Tuning a nanobody against a RelE/StbE mRNA interferase

The starting design is a nanobody that sits across the helices and N-terminal strand of its target, the mRNA interferase RelE/StbE from Halolactibacillus.

Target sequence: MYDITFTRHSEKYFKKLKEKPLKKMYKLTLEKIQFNPYSGQQKRGDLSKVYSFDMRYQGVNYEIAYLIIEHPQSKIVVILAGTRENFYEQLKRLI

Starting nanobody: QVQLQESGGGLVQSGGSLRLSCAASRNVRIIYLMGWYRQAPGNQRELVASIVKNGNTIYVDSVKGRFTISRDIAENTVYLQMNSLNPEDTAVYYCKGYGWEGFSNYSYWGKGTQVTVSS

In silico complex, binder last:
Amino acid sequence: MYDITFTRHSEKYFKKLKEKPLKKMYKLTLEKIQFNPYSGQQKRGDLSKVYSFDMRYQGVNYEIAYLIIEHPQSKIVVILAGTRENFYEQLKRLI
Amino acid sequence: QVQLQESGGGLVQSGGSLRLSCAASRNVRIIYLMGWYRQAPGNQRELVASIVKNGNTIYVDSVKGRFTISRDIAENTVYLQMNSLNPEDTAVYYCKGYGWEGFSNYSYWGKGTQVTVSS
């Protein structure tokens, strides 16, 4: 089983969320990632260490970007979450 | 503070069975993923089996077909039925769980229960 950790950036994003149903959707998605982190999509190019998992909420696509660390202890590092608009550019600035 | 407590360990002969239980000391509706680890002397702690709130399970290959993880959601308890035990299963067995408090994710460990399988 994988531990879930958050970067300062991703932690602030989740803590600022006000919309309770969206927070629930994020938690359920994070639980899926934690259970099987390789079920996400591996990013390409210079972001190939990054995995992402898409979710749909009220007709809008959201994405969670994370790292998988197997050693010394299995964990997931959540880097970024939000809508797909400018997601790639935001992710490049954080990596 | 959430605490996990294991029970059901003990001494059993090879080919025997044991059932381990892991119960929370408080309301654990916040715990959505639970599992069993084991640690033999001189070895790293290794995953044995896990179960998520929706009932999906994972087993390591060495226990598939012999061990069954199950969950009683109403009692917030996870069980490990261990059949066809052999001396290689001798270890301290630990329960681990994950839960949310707000948007903080916490992990919780039990204190462990000894399982000893004699030849």
């Amino acid at each position: 089983m994988y531990d879930i950790t958050f970067t300062r950036h991703s932690e602030k994003y989740f803590k600022k969320l006000k919309e309770k149903p969206l927070k629930k959707m994020y938690k359920l998605t994070l639980e899926k990632i934690q259970f099987n982190p390789y079920s996400g999509q591996q990013k390409r190019g210079d972001l190939s260490k990054v995995y992402s998992f898409d979710m749909r909420y009220q007709g809008v696509n959201y994405e969670i970007a994370y790292l998988i660390i197997e050693h010394p202890q299995s964990k997931i590092v959540v880097i970024l979450a939000g809508t797909r608009e400018n997601f790639y550019e935001q992710l490049k600035r954080l990596i | 503070q959430v605490q996990l407590q294991e029970s059901g360990g003990g001494l059993v002969q090879s080919g025997g069975s044991l059932r381990l239980s892991c119960a929370a000391s408080r309301n654990v509706r916040i715990i959505y993923l639970m599992g069993w680890y084991r640690q033999a002397p001189g070895n790293q702690r290794e995953l044995v089996a896990s179960i998520v709130k929706n009932g999906n399970t994972i087993y390591v290959d060495s226990v598939k077909g012999r061990f069954t993880i199950s969950r009683d959601i109403a009692e917030n308890t996870v069980y490990l039925q261990m059949n066809s035990l052999n001396p290689e299963d001798t270890a301290v067995y630990y329960c681990k769980g994950y839960g949310w408090e707000g948007f903080s994710n916490y992990s919780y460990w039990g204190k462990g229960t000894q399982v000893t399988v004699s030849s």

Numbering runs sequentially along each chain, with no antibody scheme. In the binder's CDR3 loop, Lys96 and Tyr98 hold the target's N-terminal stretch, while Trp100 and Phe103 lie against the helix bearing target Lys27 and Leu30. CDR1 and CDR2 gather around target Met1, Gln34 and Phe35.

Every structure and outcome here is computed, with nothing measured in a lab. Each step swaps binder residues in the parent, the best design so far.

Could you tell me whether Tyr32His gains or loses predicted affinity relative to the parent?

Prediction: Neither, so the parent stays. In CDR1, tyrosine rests against target Glu31 and Gln34 and hydrogen-bonds to the latter. The smaller histidine ring keeps that bond and the Glu31 contact, which seems sufficient, although binder Tyr98 loses its bond to the backbone of target Tyr2.

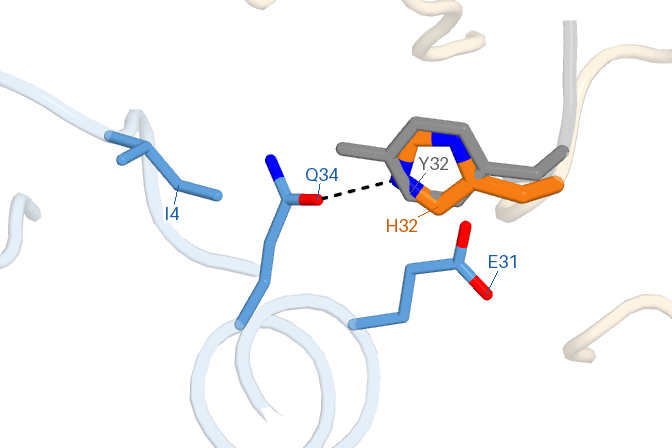
Tyr32His, with the old side chain gray, the new one orange and target Ile4, Glu31 and Gln34 blue. Throughout, dashed lines are the polar contacts of just the one model drawn; a bond that most other predictions lack is treated as absent in the text.

Does Asn105Ser hurt modelled binding?

Prediction: Yes, badly. This CDR3 asparagine leans on Ile4 in the target's strand, and with serine the binder has no reliable placement. Serine is also polar but shorter, so reach may matter, though this modest contact hardly explains so large a drop.

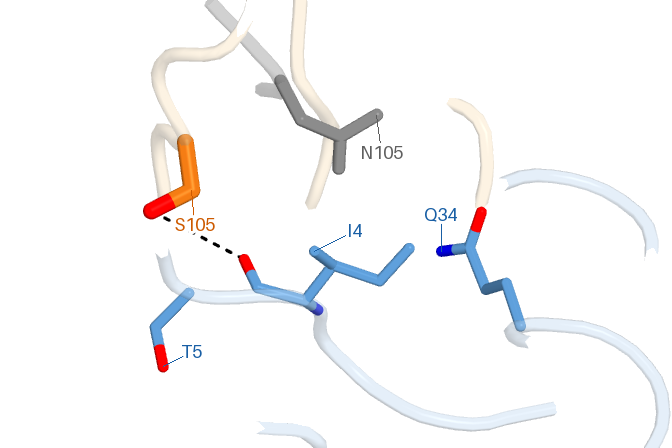
Asn105Ser beside target Ile4, Thr5 and Gln34.

Is Tyr98Lys + Trp100Asn expected to be a stronger binder?

Prediction: No, a far weaker one. Binder Tyr98 hydrogen-bonds to target Tyr2 and Asp3, while Trp100 covers target Ile4, Phe6, Lys27 and Leu30. Without these CDR3 rings the pose is uncertain. Lost nonpolar surface is a likely cause, but this step cannot divide the blame.

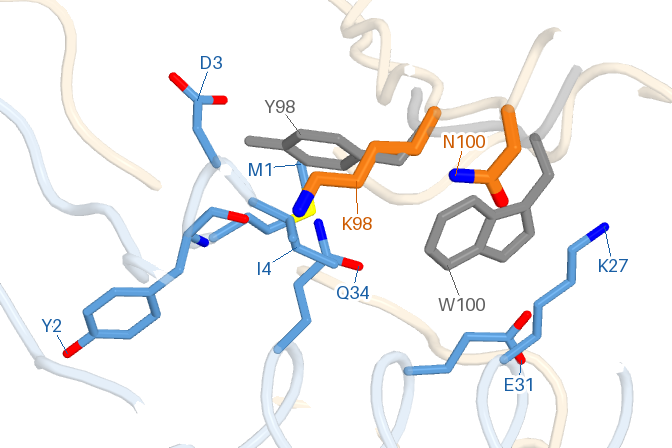
Tyr98Lys + Trp100Asn laid onto the parent's pose, with target residues including Met1, Asp3, Ile4 and Lys27.

Would ordering Tyr32Arg give me a better predicted binder than I have now?

Prediction: No, a worse one. Arginine forms a salt bridge with target Glu31 but gives up target Gln34, and binder Trp100 loses touch with target Lys27. The new charge pair apparently fails to repay those losses.

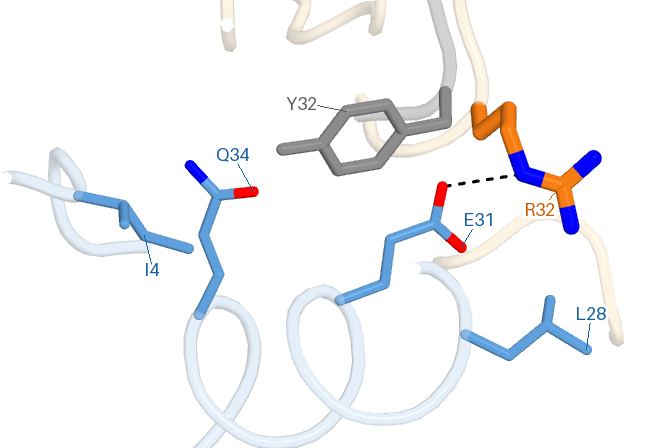
Tyr32Arg among target Ile4, Leu28, Glu31 and Gln34.

Does Tyr98Leu gain or lose computed affinity?

Prediction: It loses a great deal. Tyrosine lies along target Met1, Tyr2 and Asp3, bonding to backbone atoms there and to the Asp3 side chain. The leucine variant cannot be placed with confidence, suggesting that hydrophobic bulk is no substitute for a flat ring with a hydroxyl.

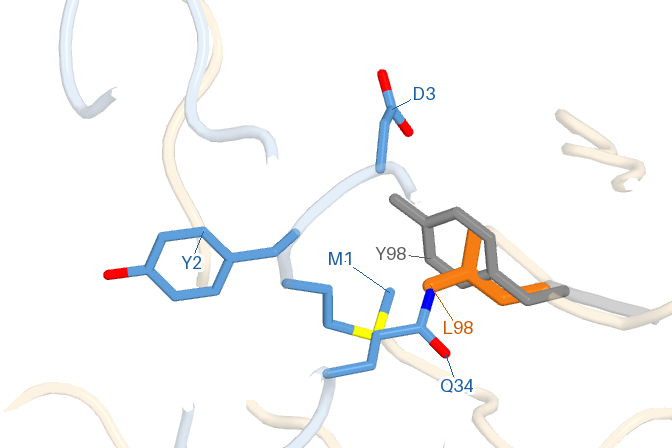
Tyr98Leu laid onto the parent's pose, near target Met1, Tyr2, Asp3 and Gln34.

Is Thr57Ile + Lys96Tyr predicted to hurt binding?

Prediction: Yes, severely. Thr57 in CDR2 only grazes target Phe35, whereas binder Lys96 lies against target Met1 and forms a salt bridge with Asp3. No dependable pose remains. Losing the positive charge is a plausible cause, though the swaps are not separated here.

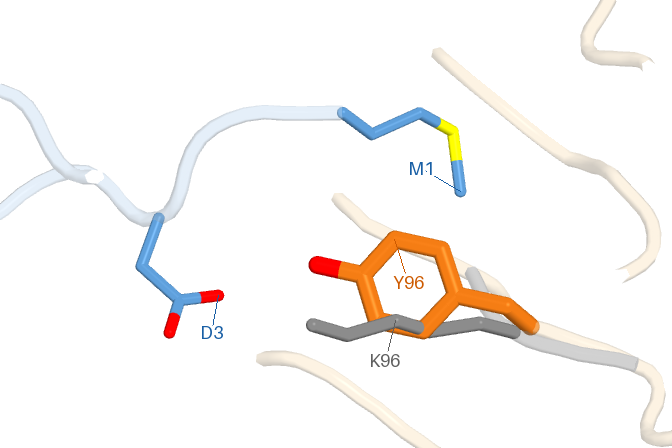
Lys96Tyr laid onto the parent's pose, beside target Met1 and Asp3.

Is Leu33Trp a stronger binder in the model?

Prediction: No, much weaker. This CDR1 leucine nestles among target Met1, Gln34 and Phe35. Tryptophan leaves the binding arrangement unresolved, perhaps because its rigid double ring is too large for that space.

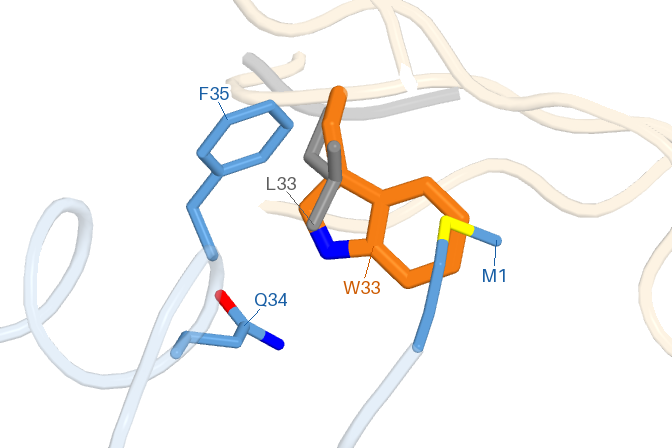
Leu33Trp laid onto the parent's pose, among target Met1, Gln34 and Phe35.

Should I expect a better binder if I order Leu33Met + Asn105Asp?

Prediction: No, a far worse one. Flexible methionine replaces the branched leucine beside target Met1 and Phe35, while aspartate puts a charge where a neutral amide meets target Ile4. Either could disturb the fit, and there is no trustworthy pose to show which.

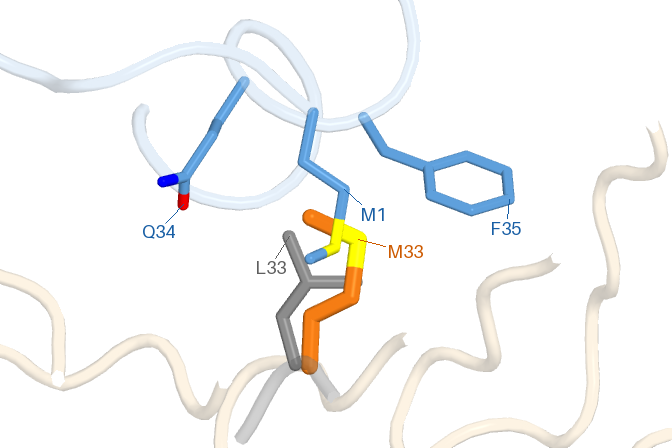
Leu33Met laid onto the parent's pose, with target Met1, Gln34 and Phe35.

Does predicted affinity rise or fall with Tyr32Asp?

Prediction: It falls sharply. The ring against target Glu31 and Gln34 becomes a short acid, and the binder's placement turns doubtful. Repulsion from Glu31 may contribute, but since arginine also does worse, the position seems to prefer a ring that can hydrogen-bond to Gln34.

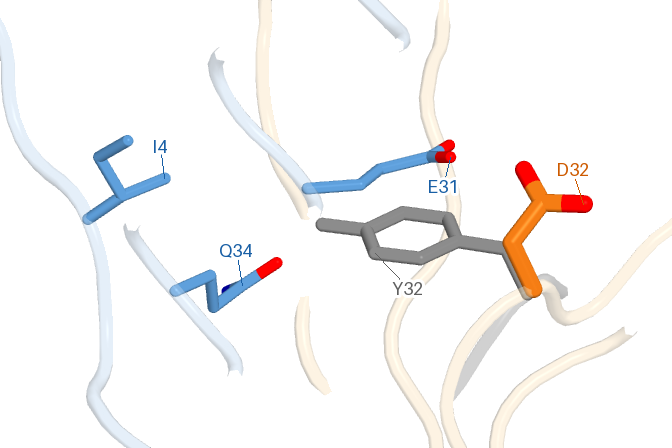
Tyr32Asp near target Ile4, Glu31 and Gln34.

Does Lys53Ala + Phe103Trp hurt computed binding?

Prediction: No, it helps, and both swaps enter the parent. In CDR3, tryptophan keeps phenylalanine's contacts with target Phe14, Lys23, Tyr26, Lys27 and Leu30. It also reaches target Lys15 and hydrogen-bonds to the Phe14 backbone, as a ring NH allows. Position 53 in CDR2 has no lasting contact before or after, so the visible change is at 103, but neither swap is tested alone.

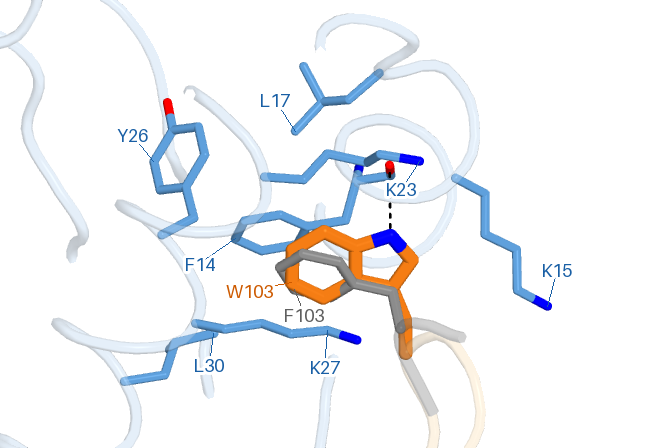
Phe103Trp among target Phe14, Lys15, Leu17, Lys23, Tyr26, Lys27 and Leu30.

Is Asn54Ala + Asn105Ser predicted to bind more strongly?

Prediction: No, far more weakly. Asn54 in CDR2 has no consistent hold on the target, but in this parent binder Asn105 both touches target Ile4 and hydrogen-bonds to Gln34. The variant has no clear pose. Asn105Ser alone does similar damage in the starting design, so it probably suffices here.

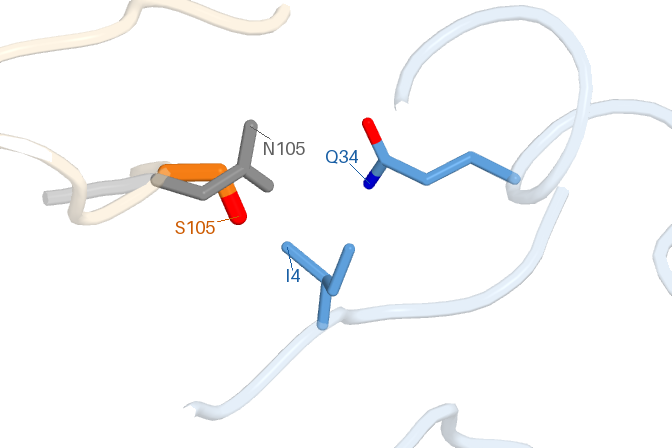
Asn105Ser with target Ile4 and Gln34.

Would ordering Leu33Lys give me a better modelled binder?

Prediction: No, a much worse one. Lysine brings a charge to the largely nonpolar spot beside target Met1 and Phe35, and no convincing complex emerges. Burying a charge without a partner is costly, which may be the trouble.

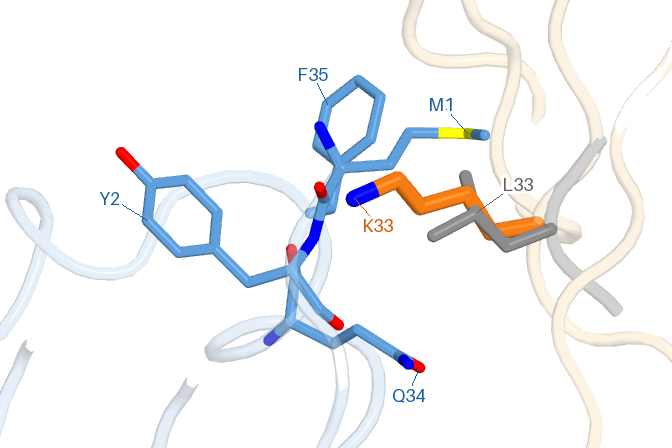
Leu33Lys laid onto the parent's pose, near target Met1, Tyr2, Gln34 and Phe35.

Can you tell whether Leu33Gly + Ser107Gly gains or loses predicted affinity?

Prediction: It loses affinity. Binder Gly33 merely brushes target Met1 and misses Gln34 and Phe35, while position 107 in CDR3 loses its faint touch on target Asp3. Binder Val52 now meets target Met1, and binder Tyr98 slips off target Tyr2. An unfilled gap or looser loops could be responsible.

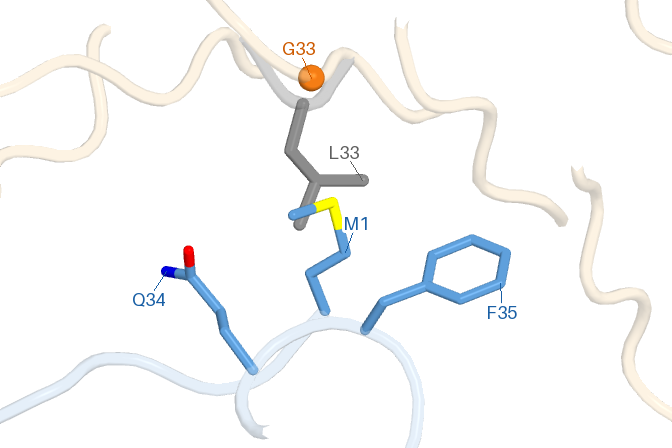
Leu33Gly beside target Met1, Gln34 and Phe35.

Is Asn56His + Ser107Asp expected to hurt binding?

Prediction: Yes, greatly. Asn56 in CDR2 rests on target Phe35, and binder Ser107 lies near target Asp3. Histidine might crowd the former and aspartate might repel the latter, but with paired swaps and an unreliable pose, both ideas remain guesses.

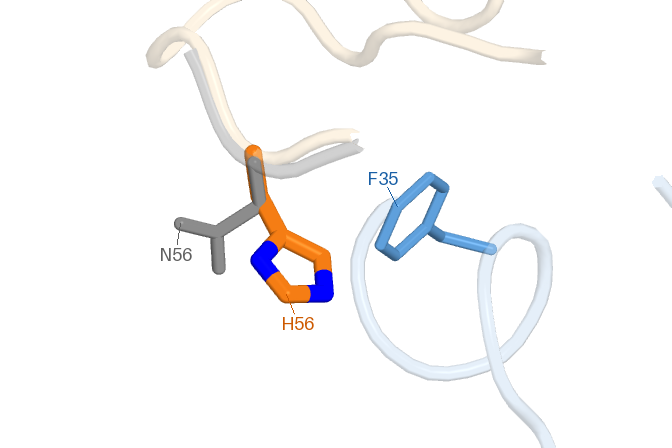
Asn56His laid onto the parent's pose, next to target Phe35.

Is Val52Thr a stronger predicted binder?

Prediction: Yes, stronger, and it becomes the parent. Threonine has nearly valine's shape, with a hydroxyl replacing a methyl, and keeps this CDR2 position against target Phe35. Binder Tyr98 stops resting on target Tyr2, so the contacts do not explain the gain.

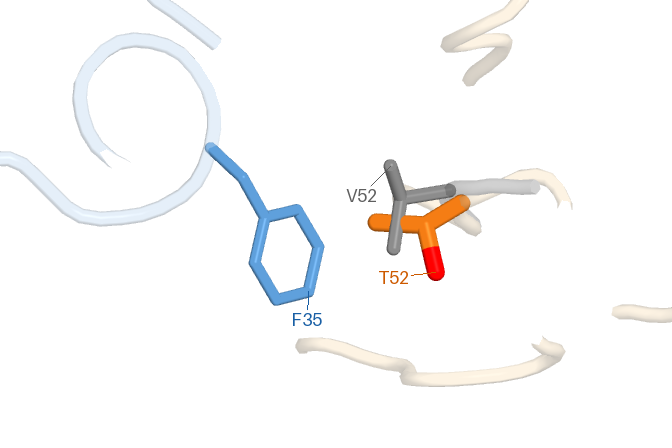
Val52Thr beside target Phe35.

Would ordering Ser107Pro be expected to give me a better binder?

Prediction: Yes, a better one, and the swap is carried forward. Like serine, proline only skims target Asp3, but binder Tyr98 settles back against target Tyr2. Proline restricts the backbone and may steady CDR3 in a useful shape.

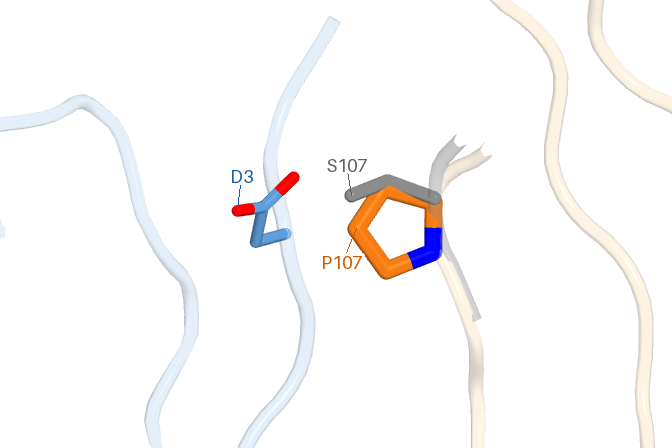
Ser107Pro near target Asp3.

Does Lys96Leu gain or lose modelled affinity against the parent?

Prediction: It loses heavily. Leucine still touches target Met1 but cannot form lysine's salt bridge with target Asp3, and binder Tyr98 loses its bond to the Asp3 backbone. Together with the step containing Lys96Tyr, this suggests that the charge matters.

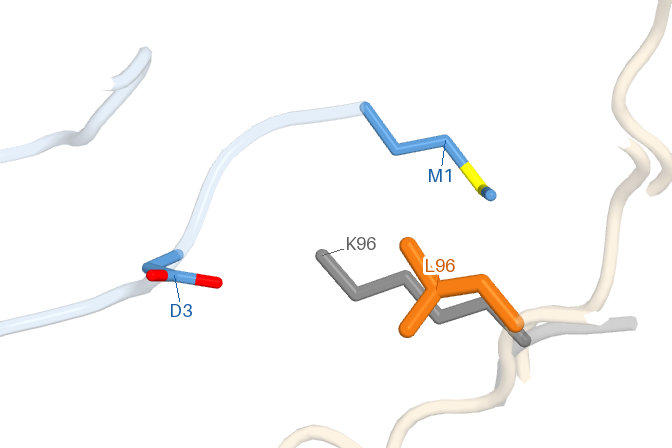
Lys96Leu with target Met1 and Asp3.

The best design overall carries Val52Thr + Lys53Ala + Phe103Trp + Ser107Pro. It is predicted to be far better than the start, with a confidently modelled interface in which binder Thr52 also touches target Glu31 and the backbone of binder Ala53 hydrogen-bonds to it.

Final nanobody: QVQLQESGGGLVQSGGSLRLSCAASRNVRIIYLMGWYRQAPGNQRELVASITANGNTIYVDSVKGRFTISRDIAENTVYLQMNSLNPEDTAVYYCKGYGWEGWSNYPYWGKGTQVTVSS

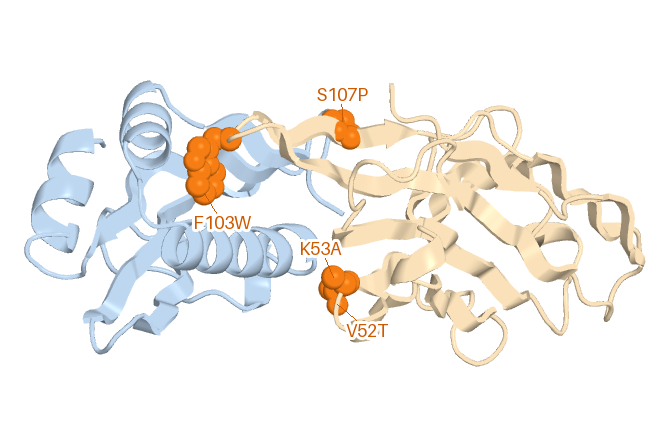
The final complex, with the target pale blue, the binder pale orange and side chains that differ from the start as orange spheres.

At the target's N-terminus, the predictions favor binder Lys96 pairing with target Asp3, binder Tyr98 hydrogen-bonding alongside, and a medium-sized hydrophobe, binder Leu33, between target Met1 and Phe35. Against the helices they favor large aromatics, binder Trp100 and Trp103, although neither is tested alone. Around target Gln34 they favor a hydrogen-bonding ring at binder position 32 and asparagine at 105. Threonine at binder position 52 and proline at 107 each add a predicted gain.

The swaps to avoid in the binder, by these predictions, are a charge at 32, extra bulk or lysine at 33, loss of the charge at 96 or the ring at 98, and shortening 105 to serine.